Nanobody substitutions against a DUF3842 family protein

A phenylalanine in a loop just beyond a helix is the landmark of this site on a DUF3842 family protein from Desulfotomaculaceae. The binder is a nanobody (VHH). All structures and binding effects described here come from computation, not from measurement.

Target, possibly one domain of the protein: MRIAVVDGQGGGIGKHITEKLRREFPEDVEFLALGTNALATSVMLRAGANEGVTGENAVLYNAGRVDLIVGPISILFPKEIFARF

Starting nanobody: QVQLQESGGGLVQAGGSLRLSCVASGRIFSSDLMVWFRQAPGKERKFVAAIADERPFYAESVKGRFTISRDNAKNTVHLQMNSLKPEDTAVYYCHSINLNTLDAYWGKGTQVTVSS

Folding the sequences together gives this model.
């Protein structure tokens, strides 16, 4: 199972989400950091994400290639099925 | 507060089947991720299966043998385990995590023992 964590700005919400999910899933689940900017991506990587990508195009591309997406509602993904969570 | 109660564990011969149930007392939101983990003695907890709404996900080691399902009317999640192997022997835990609030709950676990 591969979970994307999306954030922007300073990555604070994404950091919190990533830390919590890594604690719940210590192994066997991959976390992909989807940052709208490099700072947010970096913060989520330090929080325990396995990989990271930065930028709106990269976020959109990768959002269609994961099982679940988690992140603040203020970051909208057109037609993103996993954002229903 | 949510409480999770697993049932359906037991002793079964290799190649046999078991059906685990997890009943939630309290509110489970449709946005909750429902998960089965298992833990063998002296080992770390391992992901087995999850269901988000109606979409199931499986660990590679159980694909094709296990089926997760959710009955929202009964606040229940099931794990159908077929073609059981001794390697499947573990305590199986039901886990709930709300992806919006990050509230998370664990069941007490149910023992599954697969004999050769």
């Amino acid at each position: 199972m591969r979970i994307a964590v999306v954030d922007g700005q300073g990555g604070g919400i994404g950091k919190h989400i990533t830390e919590k999910l890594r604690r719940e899933f210590p192994e066997d689940v991959e976390f992909l950091a989807l940052g709208t900017n490099a700072l947010a991506t970096s913060v989520m990587l330090r929080a325990g994400a396995n990989e990271g990508v930065t930028g709106e195009n990269a976020v959109l591309y990768n959002a269609g290639r994961v099982d679940l997406i988690v992140g603040p509602i203020s970051i909208l993904f057109p037609k993103e099925i996993f954002a229903r969570f | 507060q949510v409480q999770l109660q697993e049932s359906g564990g037991g002793l079964v011969q290799a190649g046999g089947s078991l059906r685990l149930s997890c009943v939630a007392s309290g509110r489970i939101f449709s946005s909750d991720l429902m998960v089965w983990f298992r833990q063998a003695p002296g080992k770390e907890r391992k992901f087995v299966a999850a269901i988000a709404d109606e979409r199931p996900f499986y660990a590679e080691s159980v694909k094709g043998r296990f089926t997760i399902s959710r009955d929202n009317a009964k606040n229940t999640v099931h794990l159908q385990m077929n073609s059981l192997k001794p390697e499947d022997t573990a305590v199986y835990y039901c886990h709930s995590i709300n992806l919006n609030t990050l509230d998370a709950y664990w069941g007490k676990g149910t023992q599954v023992t697969v004999s050769s």

Numbering runs sequentially along each chain rather than following an antibody scheme. Each mutant is made from and compared with the incumbent, the best design so far, which stays in place unless a mutant beats it.

Problem 1. What does L33I, in the nanobody's CDR1, do to binding? Solution. The mutant is expected to be a much weaker binder. L33 packs against the target's F25 and L68, whereas with isoleucine no reliable pose emerges. The two side chains are equally large and both hydrophobic, so the position of the branch probably matters.

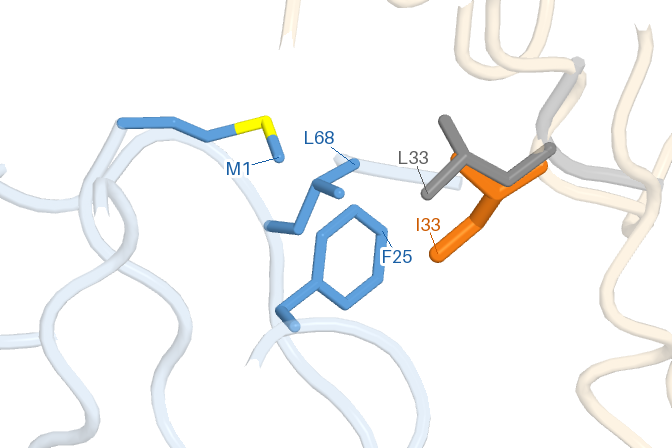
L33I beside target M1, F25 and L68, with the old side chain gray, the new one orange and target residues blue. In every panel, a dashed line is a polar contact in that particular model; the text goes by what most predictions agree on, which may be fewer bonds.

Problem 2. How does R55Q, in CDR2, compare with the incumbent? Solution. It is a poorer predicted binder. R55 forms a salt bridge with target D67 and rests against F82, but the mutant cannot be placed with confidence. Glutamine is shorter and neutral, so losing the charge pair is a plausible cause.

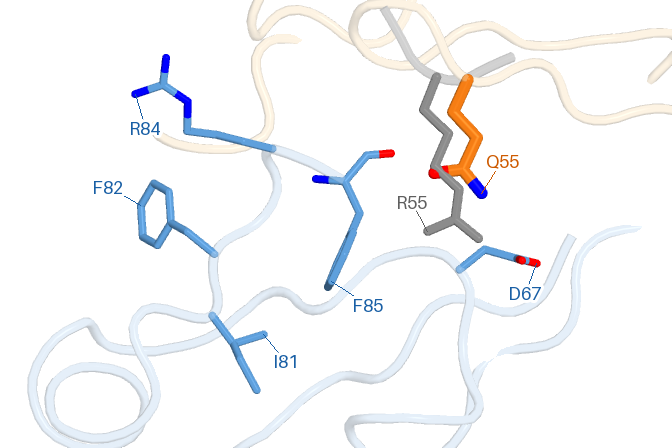
R55Q with target D67, F82 and their neighbors.

Problem 3. What follows from A104Q, in CDR3? Solution. A much weaker binder is expected. A104 only grazes K20 and E24 on the target helix, and the glutamine mutant has no dependable pose. Light contact need not mean spare room, and the longer side chain may crowd the interface.

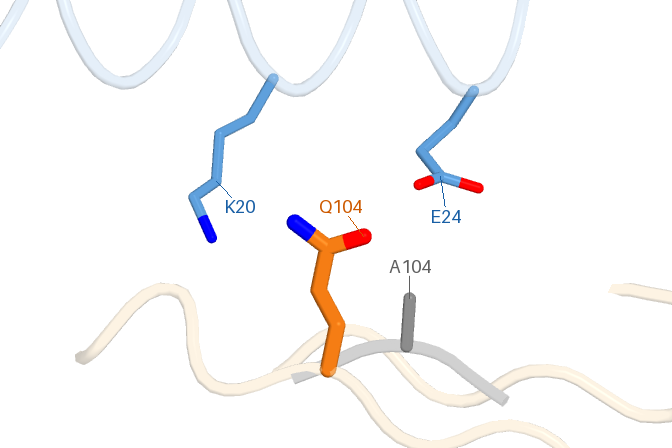
A104Q near target K20 and E24.

Problem 4. What is the effect of L102D, also in CDR3? Solution. This mutant is a far poorer predicted binder. L102 lies against H16, I17 and K20 of the target helix, and aspartate leaves the complex unresolved. Despite the nearby lysine, a short, charged side chain seems a poor replacement for nonpolar packing.

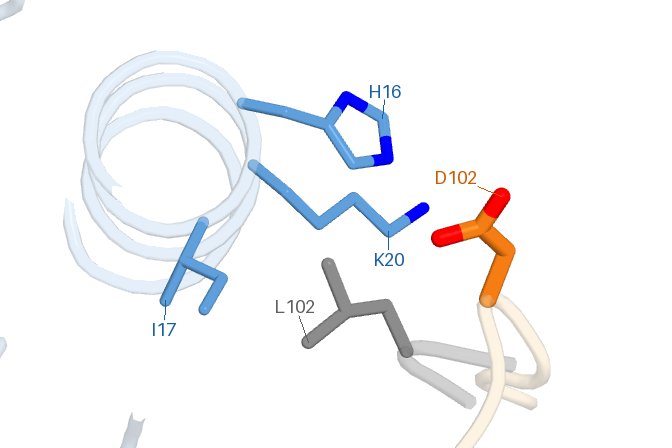
L102D, overlaid on the earlier design's pose, with target H16, I17 and K20.

Problem 5. How does L33G, in CDR1, fare? Solution. Predicted binding is much weaker. Glycine removes the side chain that meets target F25 and L68, and no trustworthy pose remains. It probably leaves a hydrophobic gap and may also loosen the backbone.

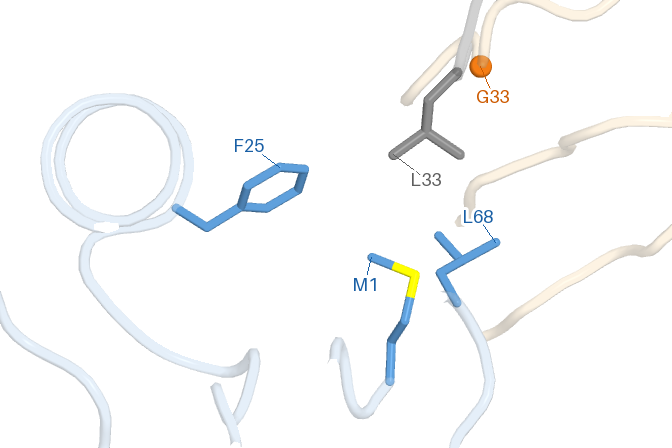
L33G, overlaid on the earlier design's pose, with target M1, F25 and L68.

Problem 6. What happens with L102Y, in CDR3? Solution. The result is a far poorer predicted binder. Leucine's fit against target H16, I17 and K20 gives way to an uncertain pose. Tyrosine offers ample nonpolar surface, but its rigid ring and hydroxyl may not suit the space.

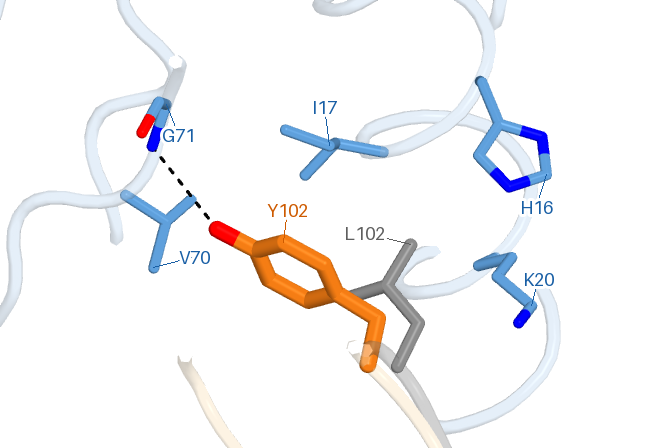
L102Y with target H16, I17, K20 and V70.

Problem 7. How does L102N compare at the same position? Solution. It is expected to be a much weaker binder, and it has no credible placement. Asparagine resembles leucine in outline but presents a polar amide to the target patch around I17. Since it is neutral, charge alone is unlikely to explain the aspartate result.

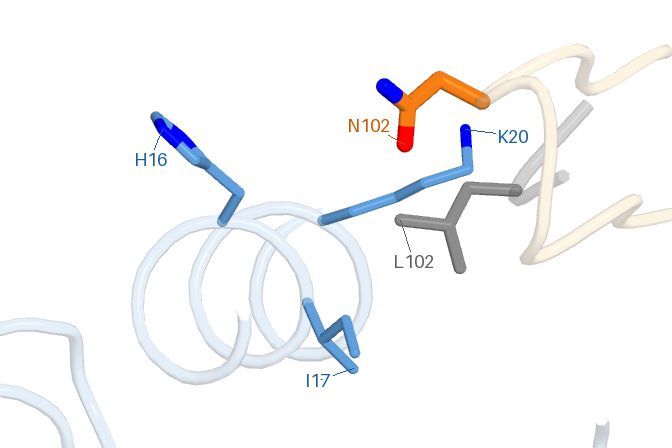
L102N beside target H16, I17 and K20.

Problem 8. What does L102Q do? Solution. This too gives a far poorer predicted binder. Glutamine reaches farther than asparagine, yet no dependable arrangement replaces leucine's contacts with target H16, I17 and K20. Extra length apparently cannot make up for a polar tip.

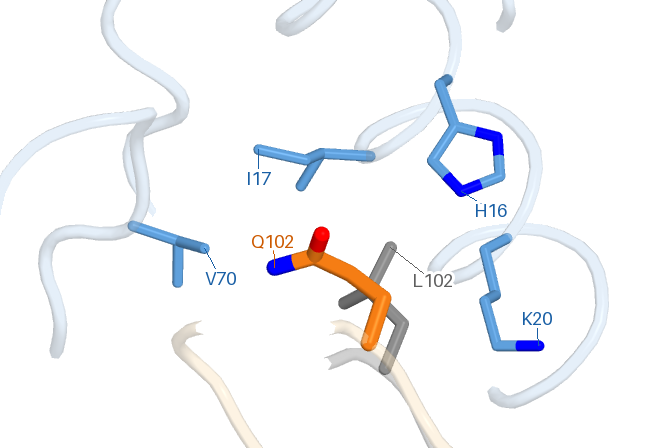
L102Q with target H16, I17, K20 and V70.

Problem 9. What is the effect of I97M, in CDR3? Solution. The mutant is expected to be a stronger binder and becomes the incumbent. I97 just brushes target L21 and E24, while M97 packs against K20, L21, E24 and F25. Its flexible, unbranched chain seems to reach surface that isoleucine misses. In the framework, F37 gains contact with target P26 and F47 with V29, although K46 loses its salt bridge to target E27.

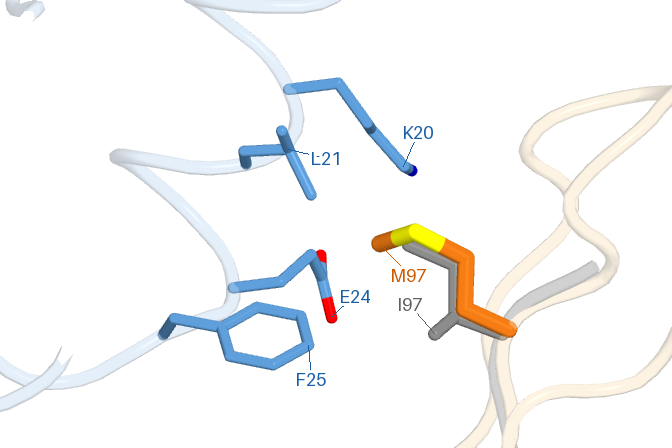
I97M with target K20, L21, E24 and F25.

Problem 10. With M97 in place, how does L33F fare in CDR1? Solution. It is a poorer predicted binder. In this incumbent L33 touches target M1, F25 and L68, and phenylalanine meets the same residues. The contacts therefore do not explain the decline, though the ring may fit less comfortably.

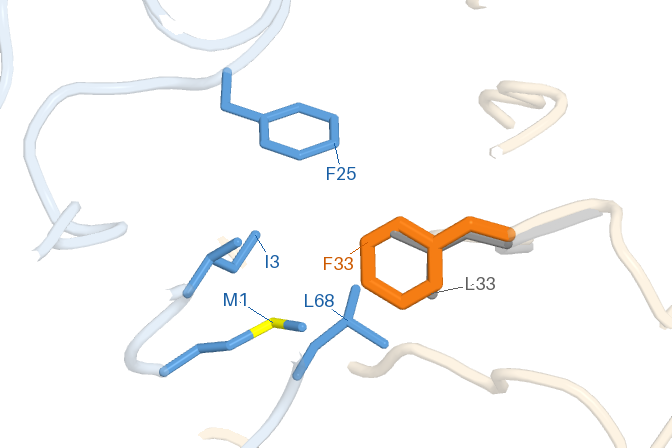
L33F among target M1, I3, F25 and L68.

Problem 11. What follows from V35F, in CDR1? Solution. A far poorer predicted binder results. V35 sits against target F25, but with phenylalanine the pose becomes unreliable. Aromatic rings often pair well, yet there is probably too little room for another one here.

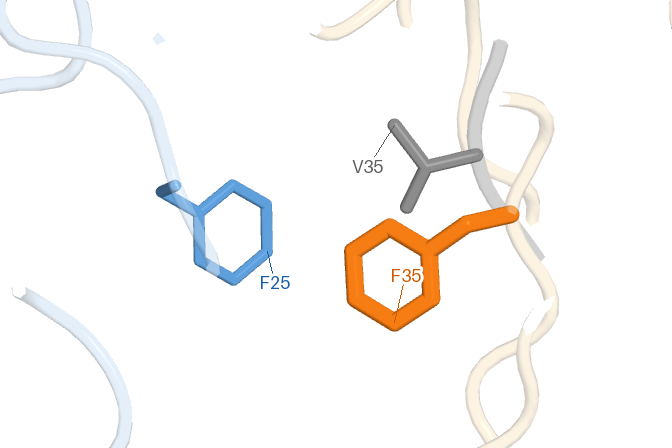
V35F next to target F25.

Problem 12. How does A104M, in CDR3, compare with the incumbent? Solution. It is expected to be a much weaker binder. A104 now rests on target E24. Methionine adds contact with K20, and the nanobody's L102 gains a backbone hydrogen bond to that lysine. However, V35 loses target F25, and H95 loses its hydrogen bond to target E24. The added bulk appears to disturb neighboring interactions worth more than the new ones.

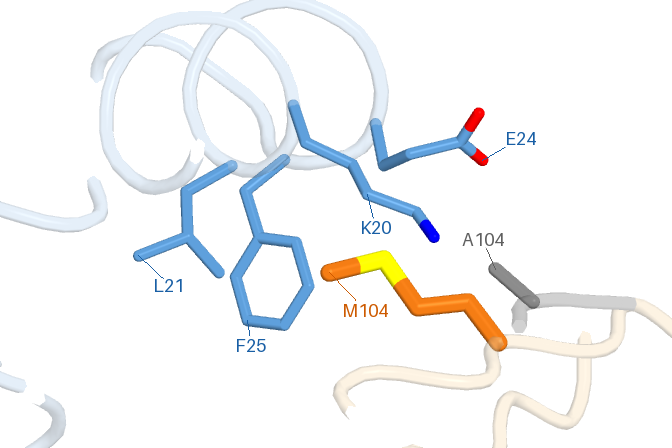
A104M with target K20, L21, E24 and F25.

Problem 13. What does L102K, in CDR3, do? Solution. Predicted binding weakens greatly. L102 packs against target I17 in this incumbent, while the lysine mutant finds no convincing pose. A charged tip probably suits that hydrophobic partner badly, and target K20 may repel it.

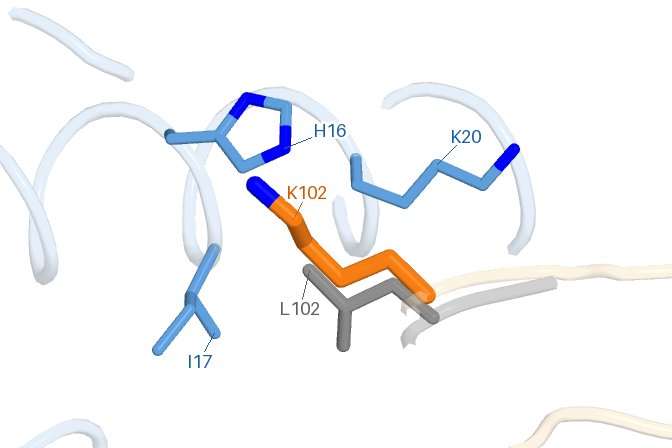
L102K, overlaid on the earlier design's pose, with target H16, I17 and K20.

Problem 14. What happens with L33T, in CDR1? Solution. The mutant is a far poorer predicted binder. Leucine's packing against target M1, F25 and L68 is replaced by a doubtful pose. Threonine is shorter, more polar and, like isoleucine, branched next to the backbone, which again suggests a need for leucine's shape and reach.

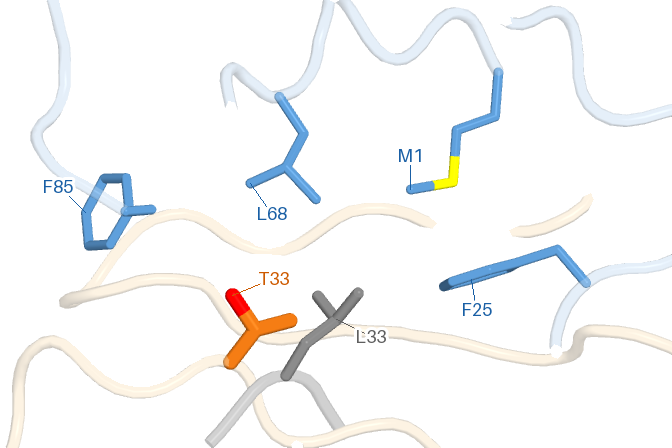
L33T with target M1, F25, L68 and F85.

Problem 15. How does V35T, in CDR1, fare? Solution. It is a better predicted binder and takes over as the incumbent, keeping M97. V35 packs against target F25, whereas T35 hardly touches it, so the contacts do not account for the gain. Threonine retains roughly valine's size and shape, which may be why it fits where phenylalanine does not.

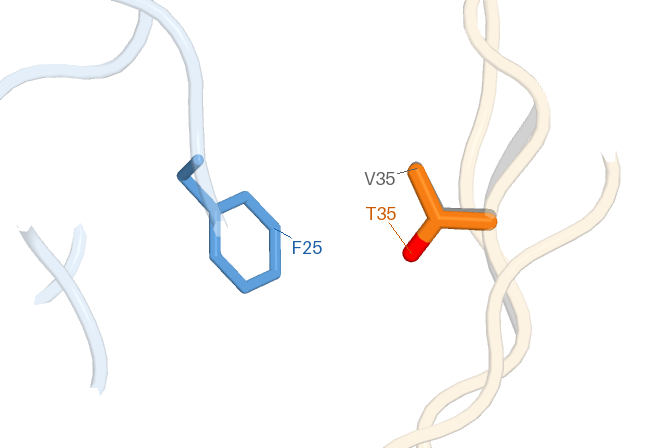
V35T next to target F25.

Problem 16. With T35 in place, what does M97Y do in CDR3? Solution. This mutant is expected to be a much weaker binder. Tyrosine keeps methionine's contacts with target K20 and L21 but gives up E24 and F25. The nanobody's L33 gains target M1, while its L99 loses target A83. A stiff ring seems unable to follow the surface as methionine does.

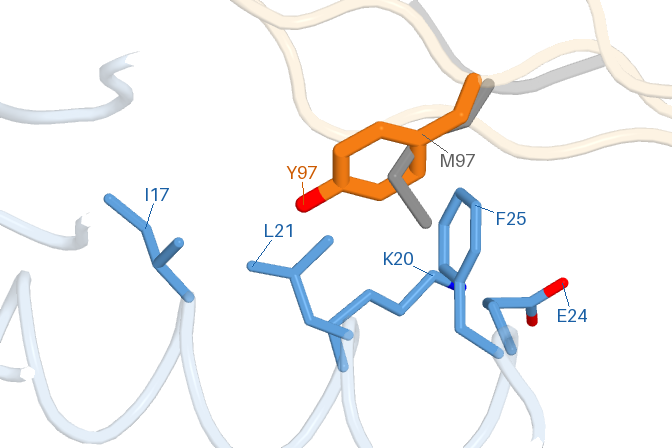
M97Y with target I17, K20, L21, E24 and F25.

Problem 17. What is the effect of A104K, in CDR3? Solution. It yields a far poorer predicted binder. Lysine keeps alanine's packing against target E24 and adds a salt bridge to it, but the nanobody's L99 loses target L68 and its L102 loses H16. As with glutamine and methionine, a long side chain probably displaces CDR3, and the charge pair does not compensate.

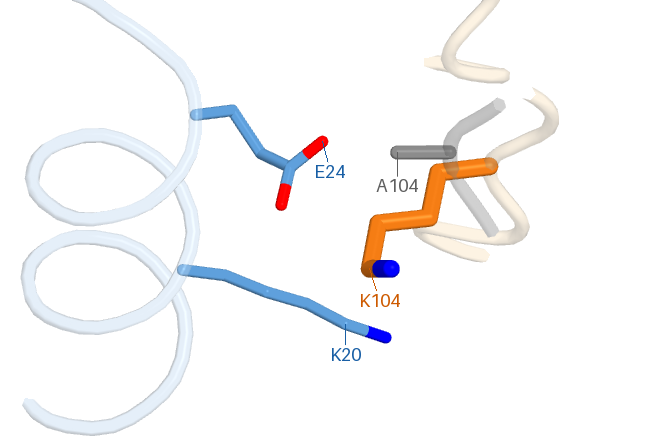
A104K near target K20 and E24.

Problem 18. How does L102E, in CDR3, compare with the incumbent? Solution. A much weaker binder is expected. Glutamate trades leucine's packing against target H16, I17 and K20 for a hydrogen bond to H16. The nanobody's M97 also loses target F25, and its L99 loses L68 and A83. These wider losses suggest that L102 helps seat the whole loop.

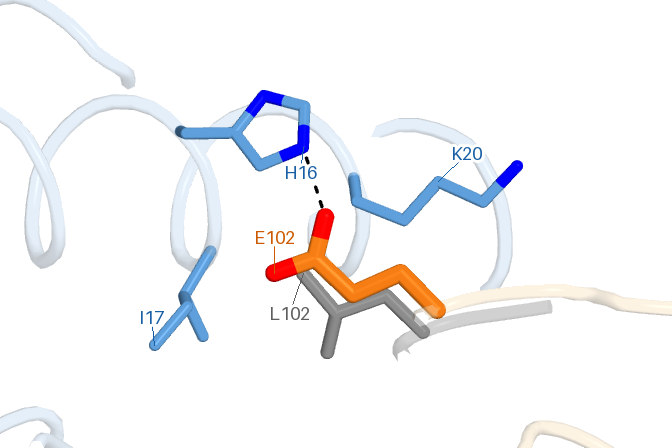
L102E beside target H16, I17 and K20.

Problem 19. What follows from F57E, in CDR2? Solution. The mutant is a far poorer predicted binder. F57 lies against target M1 and D67. Glutamate still touches D67 but loses M1, and it brings negative charges close together. In CDR3, L99 loses target A83 and L102 loses H16. Repulsion and lost hydrophobic surface probably both contribute.

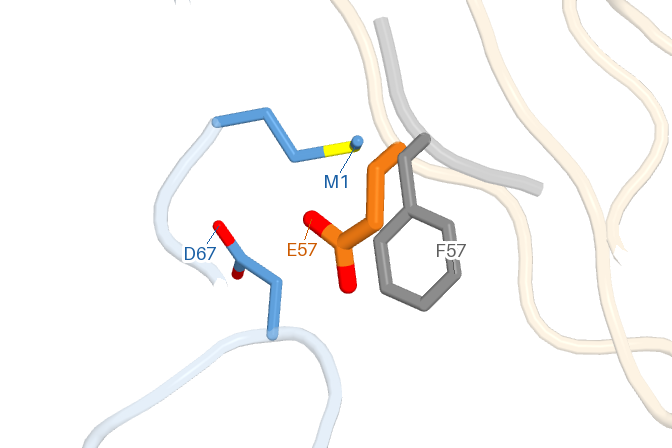
F57E with target M1 and D67.

The best design overall carries I97M and V35T. It is expected to be a much stronger binder than the starting nanobody, although its modelled interface is only moderately certain.

Final nanobody: QVQLQESGGGLVQAGGSLRLSCVASGRIFSSDLMTWFRQAPGKERKFVAAIADERPFYAESVKGRFTISRDNAKNTVHLQMNSLKPEDTAVYYCHSMNLNTLDAYWGKGTQVTVSS

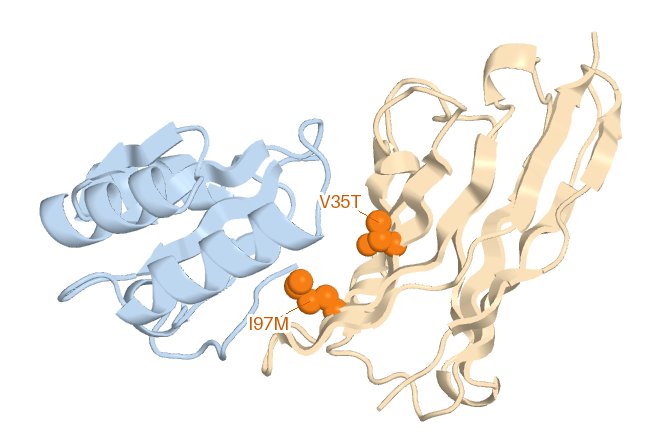
The final complex, with the target pale blue, the nanobody pale orange and the side chains that differ from the start as orange spheres.

For this target, the predictions favor closely fitted hydrophobic side chains. Target F25 is met by the nanobody's L33, F37 and M97, with leucine preferred at 33 and flexible methionine at 97. L102 covers H16, I17 and K20 on the target helix, and F57 covers target M1 and D67. Arginine is favored over glutamine at 55, although its salt bridge is absent from the final model. Small residues suit the apparently tight positions, with threonine at 35 and alanine at 104.

Other contacts are present but untested by substitution. The nanobody's H95 and W106 hydrogen-bond to target E24, its F47 packs against target M1 and V29, and its L99 meets target L68, A83 and F85.

The predictions argue against rings at 33, 35, 97 and 102, shorter or beta-branched residues at 33, polar or charged residues at 102, long side chains at 104, and an acid at 57 facing target D67. They favor preserving the surrounding fit over adding a salt bridge or hydrogen bond at its expense.